# Interface changes in a minibinder against a putative addiction module antidote protein

The target is a putative addiction module antidote protein from Parasutterella.

Target sequence: MDVDDFIRDDKSAAVFLNEMIRLDSGDGSMVRLAIGNIIKCHNVSEIAKTACVSRASLYSAFNKDGNPSFDMVQKVLAAMGLGIQFVPLENR

Starting binder sequence: DDDKVYIEVKFKNKKGRIRRFNFEFDKDEIKEIAAVIEAARRAARILEDEVTITIKDKDGEVLARYQ

Modelled complex:
């Protein structure tokens, strides 16, 4: 998913979150932090409802130390109109 | 809480629009803190935005500021 398409009038948010994900060490911490920041820009109660989870579960799952199931991650992304796309990792 | 740091990343584009992102880390989470700072600097270069990164303690005291 191209983050720039997600936030048409807010390219800085899209680019920043994309760079956070690129710098993830492989443990998913930056991915969870990035998702958590996107959730805060949306209606958290509506996301929780659509994903069939509590608001408390959203906050605990999408921080650096969270451990959401993959099903939870997919439901939350879908609730925000986001999908998953695979891209090659950059080798420097 | 005494071992927490708070990071604000602020982008300002050429039109003056501001976007802010806030993060909370334990002081010993050096790799994660560095990754947020590096991501912000890369994003600022890509966007050609002005970026300000402010690191604060639990009392709101500024520990560091980068541009």
């Amino acid at each position: 998913m191209d983050v720039d398409d997600f936030i048409r009038d807010d390219k800085s948010a899209a680019v920043f979150l994309n760079e956070m994900i690129r710098l993830d060490s492989g443990d998913g911490s930056m991915v969870r932090l990035a998702i958590g920041n996107i959730i805060k820009c949306h209606n958290v109660s509506e996301i929780a409802k659509t994903a069939c989870v509590s608001r408390a579960s959203l906050y605990s799952a999408f921080n650096k130390d969270g451990n959401p199931s993959f099903d939870m991650v997919q439901k939350v992304l879908a609730a925000m109109g986001l999908g998953i796309q695979f891209v090659p990792l950059e080798n420097r | 809480d005494d071992d927490k740091v708070y990071i604000e990343v602020k982008f300002k584009n050429k039109k003056g629009r501001i976007r802010r992102f806030n993060f909370e880390f334990d002081k010993d989470e050096i790799k994660e803190i560095a990754a947020v700072i590096e991501a912000a600097r890369r994003a600022a270069r890509i966007l050609e935005d002005e970026v300000t990164i402010t690191i604060k303690d639990k009392d709101g005291e500024v520990l560091a500021r980068y541009q």

All structures and outcomes here are computed predictions, judged at the binding interface, and none is measured.

## The strands and the middle of the helix

Step 1 makes R17K on the binder's second strand, where the arginine only grazes target D9. Predicted binding is essentially unchanged, and the starting design remains the parent sequence. Lysine keeps both the positive charge and the marginal contact.

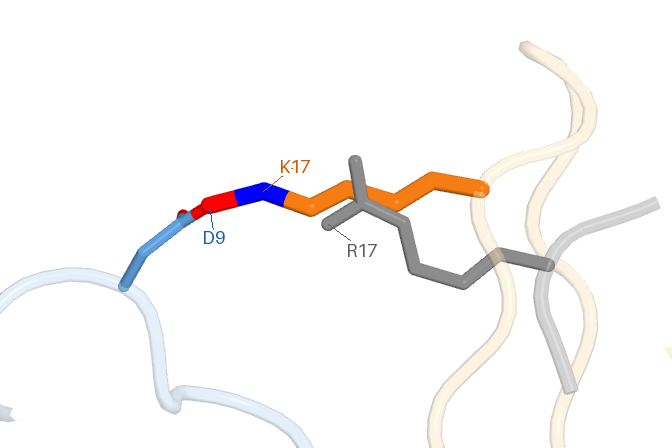
R17K beside target D9, with the old side chain in gray, the new one in orange and target residues in blue. These views use one predicted model apiece and draw its polar contacts as dashes; the text counts only contacts that most of the models share.

Step 2 makes A39L in the binder's helix, where the alanine lies against target F16, E19 and M20. The variant scores far below the parent sequence and is dropped. The model cannot place it on the target with confidence, which suggests that a space fitting a methyl group has no room for leucine.

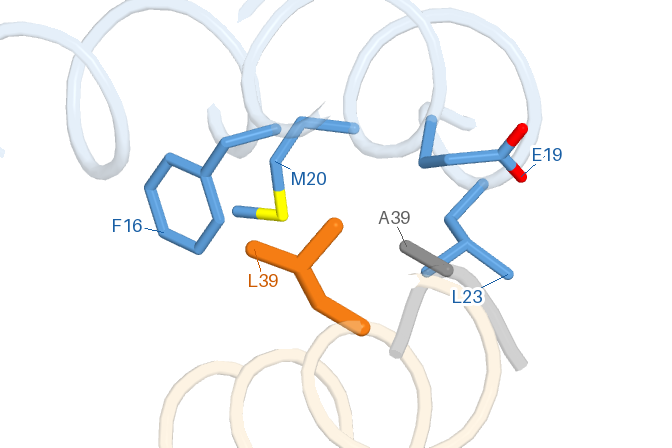
A39L with target F16, E19, M20 and L23.

Step 3 tests F11Y+R19Y. Binder F11, on the first strand, rests on target F16, while R19, on the second, forms a salt bridge with target D10. The pair ranks lower and is not kept. Y11 only brushes target F16, Y19 only brushes target D9 and S12, and binder V9 loses target F16. Looser packing may be responsible, but the two effects cannot be separated.

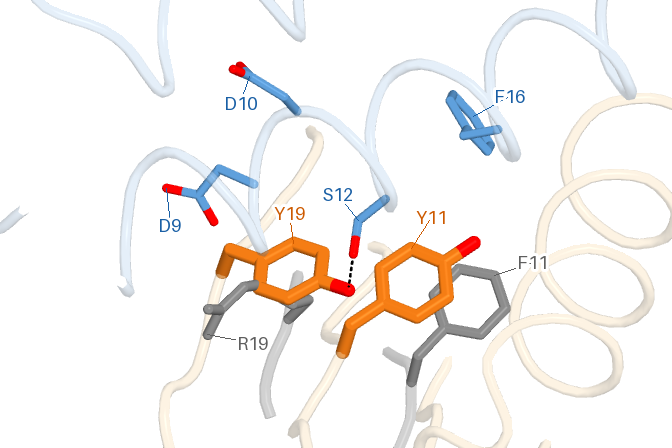
F11Y+R19Y with target D9, D10, S12 and F16.

Step 4 changes the same F16-facing binder residue alone, as F11T. This is predicted to be damaging, so F11 stays. Threonine makes no consistent contact, and binder V9, F21 and F23 lose target F16, A13 and M20, respectively. The ring probably both reaches the target and supports the packing around it.

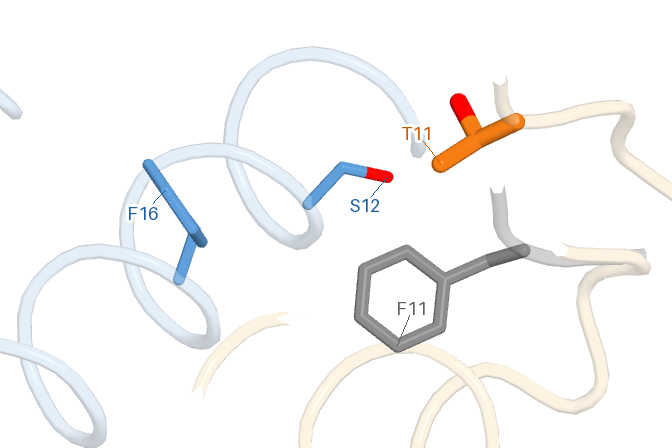
F11T with target S12 and F16.

Step 5 makes R19L, replacing the arginine paired with target D10. Predicted binding is improved, and the variant becomes the parent sequence. Leucine settles against target S12 and A13, while binder F21 gains target L17 and binder E32 gains target M30. Nonpolar packing here seems to be worth more than the salt bridge, whose charged groups must compete with water.

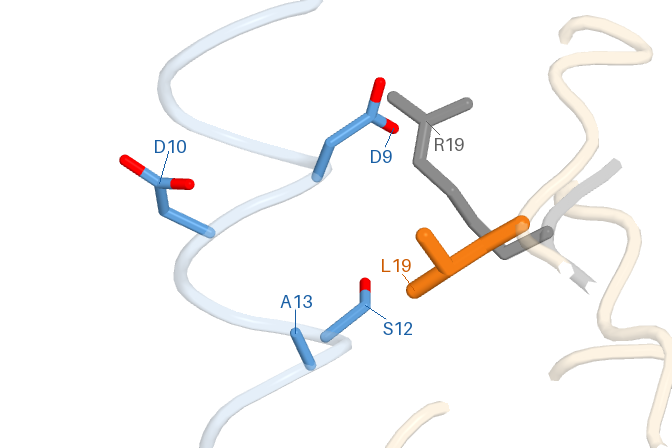
R19L with target D9, D10, S12 and A13.

## The helix and the loop before it

Step 6 makes E38L in the helix, where the glutamate lies against target L23. The variant scores below the parent sequence and is discarded. Leucine touches the same residue and adds no new partner, while binder F21 loses target L17. The local contacts do not explain why glutamate is preferred.

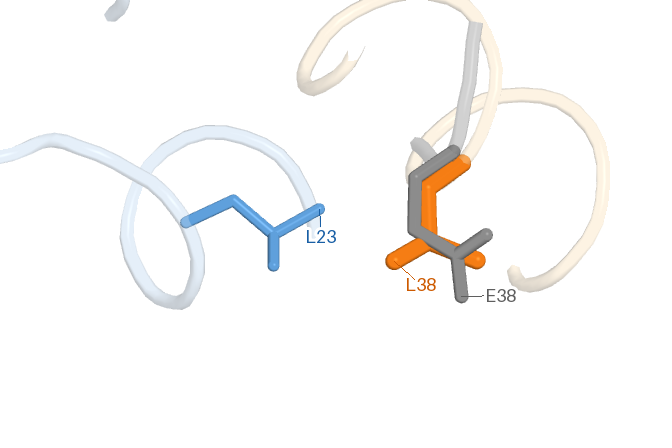
E38L with target L23.

Step 7 tests E32M. This helix glutamate touches target M30 and sits near the negative charge of target D27. The change is predicted to be tolerated but is not adopted. Methionine contacts target K64 instead, so relief from repulsion may be offset by the loss of the M30 contact.

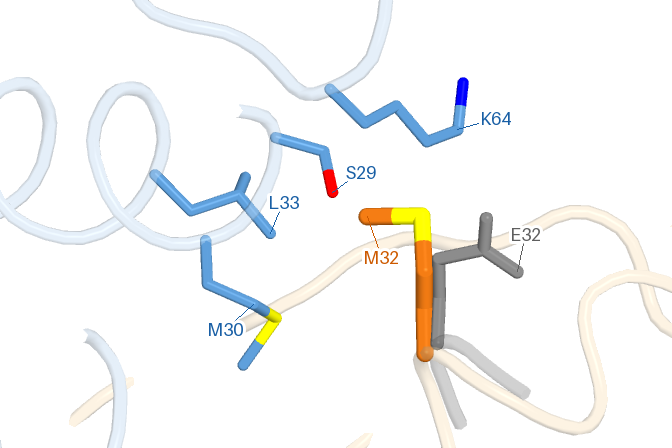
E32M with target S29, M30, L33 and K64.

Step 8 combines R17K+A35Q. In this parent sequence, R17 forms salt bridges with target D5 and D9, and helix residue A35 scarcely reaches target L23 and M30. The pair ranks about level, and neither change is kept. Q35 meets target M30 and hydrogen-bonds to the backbone of target L23, while K17 only grazes target D9. A gain and a loss may cancel, or both may be small.

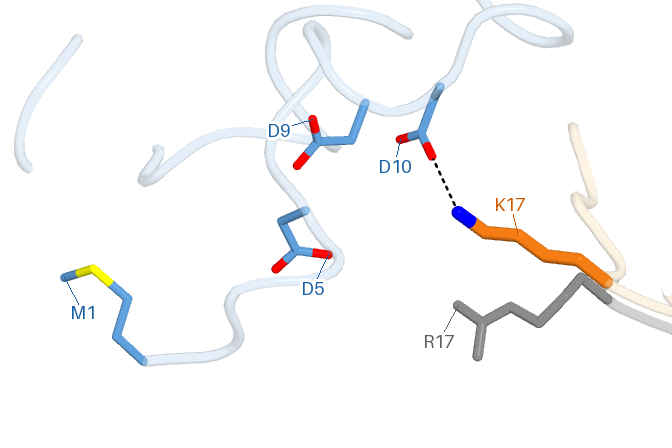
R17K with target M1, D5, D9 and D10.

Step 9 tests N22L+E29S. Binder N22, on the second strand, lightly touches target N37; loop residue E29 forms a salt bridge with target K64 but lies near the like-charged target D65. Predicted binding is about unchanged, and the parent sequence stands. L22 stays at the fringe of target N37 and K40, and S29 still touches K64. Removing an attraction and a repulsion together may have little net effect.

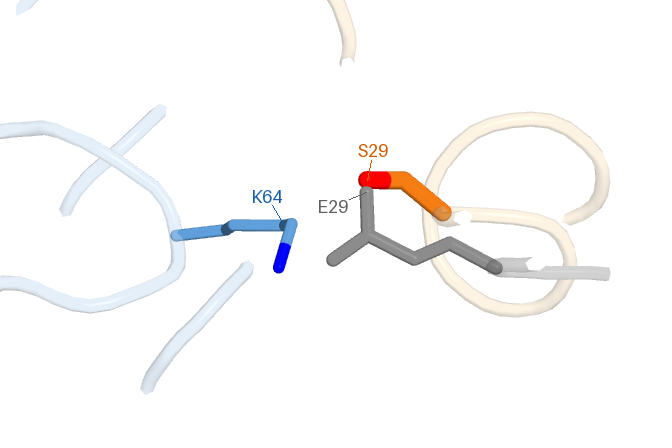
E29S with target K64.

## The second strand and its neighbors

Step 10 makes F23Y on the second strand, where the ring lies against target F16, M20 and N37. The variant is less likely to bind, by the model, and is dropped. Tyrosine retains F16 and M20, adds target L33 and hydrogen-bonds to N37. The new bond perhaps fails to repay the cost of placing a hydroxyl in largely nonpolar surroundings.

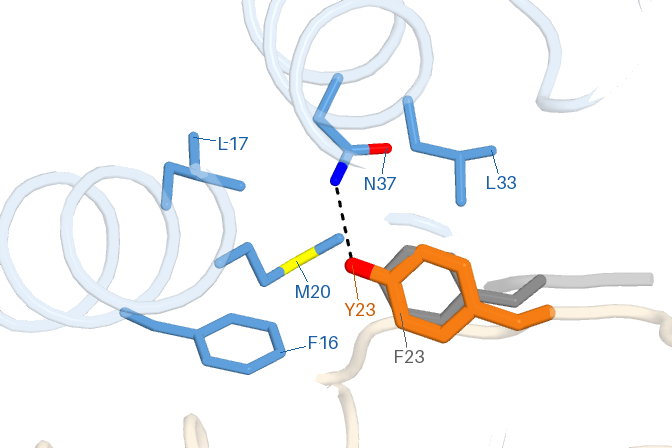
F23Y with target F16, L17, M20, L33 and N37.

Step 11 makes L19I+N22H, where L19 rests on target S12 and A13 and N22 skims target N37. The pair scores about the same as the parent sequence, which is retained. I19 contacts target D10 instead, and H22 remains peripheral. Either branched aliphatic residue appears to serve at binder position 19.

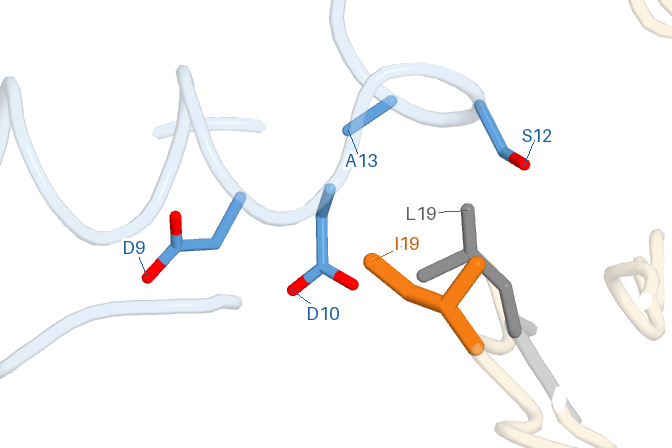
L19I with target D9, D10, S12 and A13.

Step 12 makes F23T, again replacing the ring that meets target F16, M20 and N37. Predicted binding is greatly reduced, and F23 stays. Threonine only just reaches target L33; binder V9 loses target F16, and binder L19 and F21 lose target A13. A small polar residue probably leaves a gap that loosens the sheet's fit.

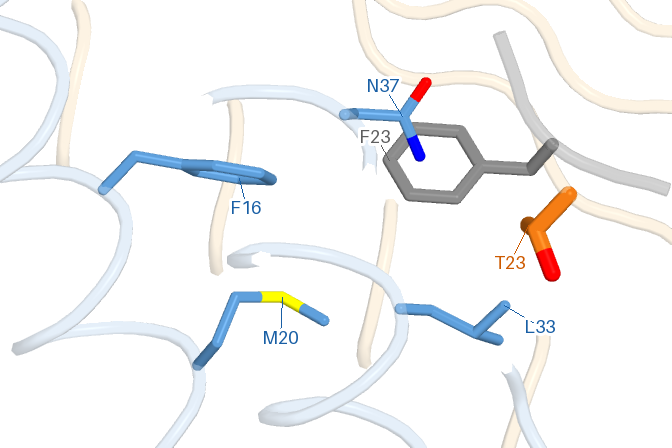
F23T with target F16, M20, L33 and N37.

Step 13 tests E29N at the loop glutamate that pairs with target K64 near target D65. It is predicted to be tolerated and is not carried forward. Asparagine still touches K64, again suggesting that the charge is dispensable.

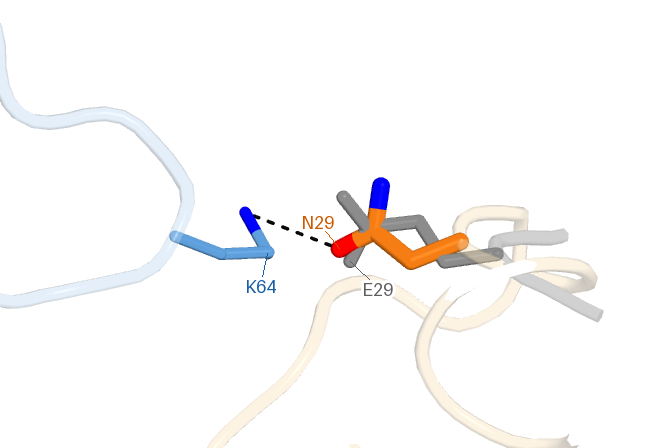
E29N with target K64.

Step 14 combines F21L+A35I. On the second strand, F21 contacts target A13, F16, L17 and N37; in the helix, A35 hardly reaches target L23 and M30. The pair ranks far higher and becomes the parent sequence. L21 sits against target F16 and I38, and I35 against target M20, L23 and M30. Binder L19 gains target C41, binder L47 gains target K11, and binder D49 hydrogen-bonds to target S12, although binder V9, F23 and E29 each lose some packing. Isoleucine may fill space that alanine leaves empty while leucine lets the strand settle differently, but neither change is tested alone.

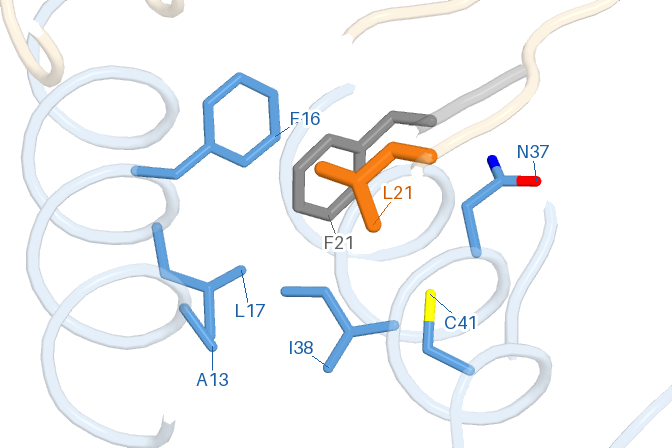
F21L with target A13, F16, L17, N37, I38 and C41.

## The rim of the sheet and the helix face

Step 15 makes N22V, where the asparagine has only glancing contact with target N37. Predicted binding is effectively unchanged, and N22 remains. Valine is just as marginal, although binder F23 gains target A34. Binder position 22 seems to contribute little.

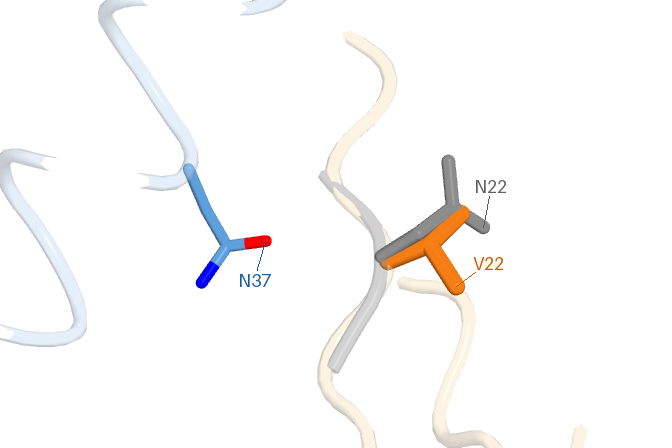
N22V with target N37.

Step 16 tests R17K+N22V, with R17 now paired with target D5 and N22 still at the edge of target N37. The variant ranks alongside the parent sequence and is not adopted. K17 keeps the salt bridge but approaches the positive charge of target R8, and V22 stays marginal. Lysine appears to be an adequate substitute with no added benefit.

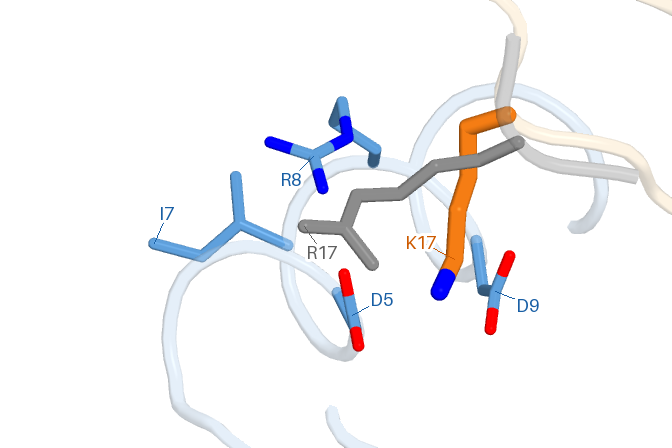
R17K with target D5, I7, R8 and D9.

Step 17 makes R17I+I35Y, replacing the partner of target D5 and the isoleucine set among target M20, L23 and M30. The pair scores below the parent sequence and is dropped. I17 lies against target R8 and D9. Y35 keeps the isoleucine's partners and hydrogen-bonds to the backbone of target M20 and D24, but binder R42 loses target L23. The bulky ring may shift the helix, though a cost from R17I cannot be excluded.

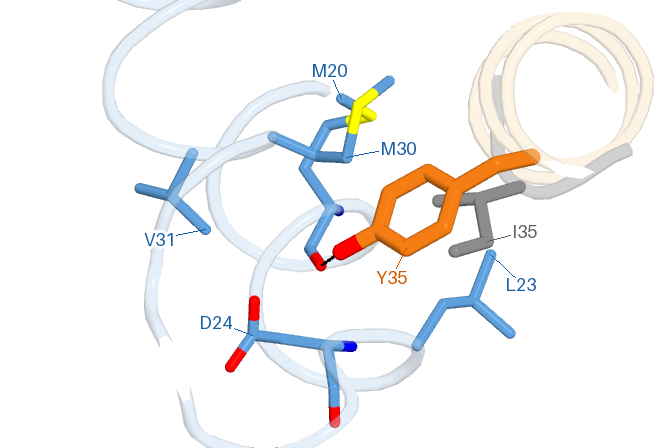
I35Y with target M20, L23, D24, M30 and V31.

Step 18 tests R17Y+E29N, at residues that form salt bridges with target D5 and K64, respectively. The pair is predicted to be tolerated, and the parent sequence stands. Y17 rests on target F6 and makes a backbone-to-backbone hydrogen bond with target I7, and binder R20 also reaches F6. N29 has no lasting contact, and binder D49 loses its bond to target S12. The new contacts may compensate for those lost.

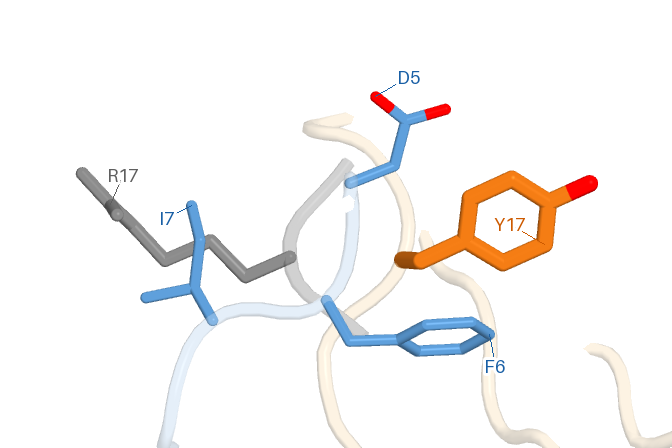
R17Y with target D5, F6 and I7.

## The whole interface

The best design carries R19L+F21L+A35I. It ranks far higher than the start, and its interface is predicted with confidence.

Final binder sequence: DDDKVYIEVKFKNKKGRILRLNFEFDKDEIKEIAIVIEAARRAARILEDEVTITIKDKDGEVLARYQ

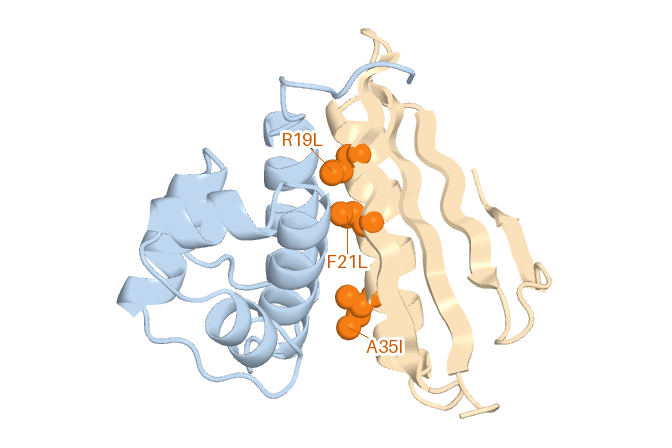
The final complex, with the target in pale blue, the binder in pale orange and the side chains of R19L+F21L+A35I as orange spheres.

The predictions favor a closely fitted nonpolar surface around target F16, M20, L23, M30 and L33. On the binder's strands, this means phenylalanine at 11 and 23 and leucine or isoleucine at 19. Leucine at 21 and isoleucine at helix position 35 are favored as a pair. The helix does better with the small A39 and with E38 than with leucine at either site. Binder A43, I46 and L47 cover target V15, but their preferences are untested.

Binder positions 17, 22, 29 and 32 accept other residues with no predicted gain. The changes to avoid are added bulk at 39, small polar residues at 11 or 23, and tyrosine at 23 and possibly at 11, 19 and 35. In these models, fit appears to matter more than an extra hydrogen bond or a salt bridge at the rim.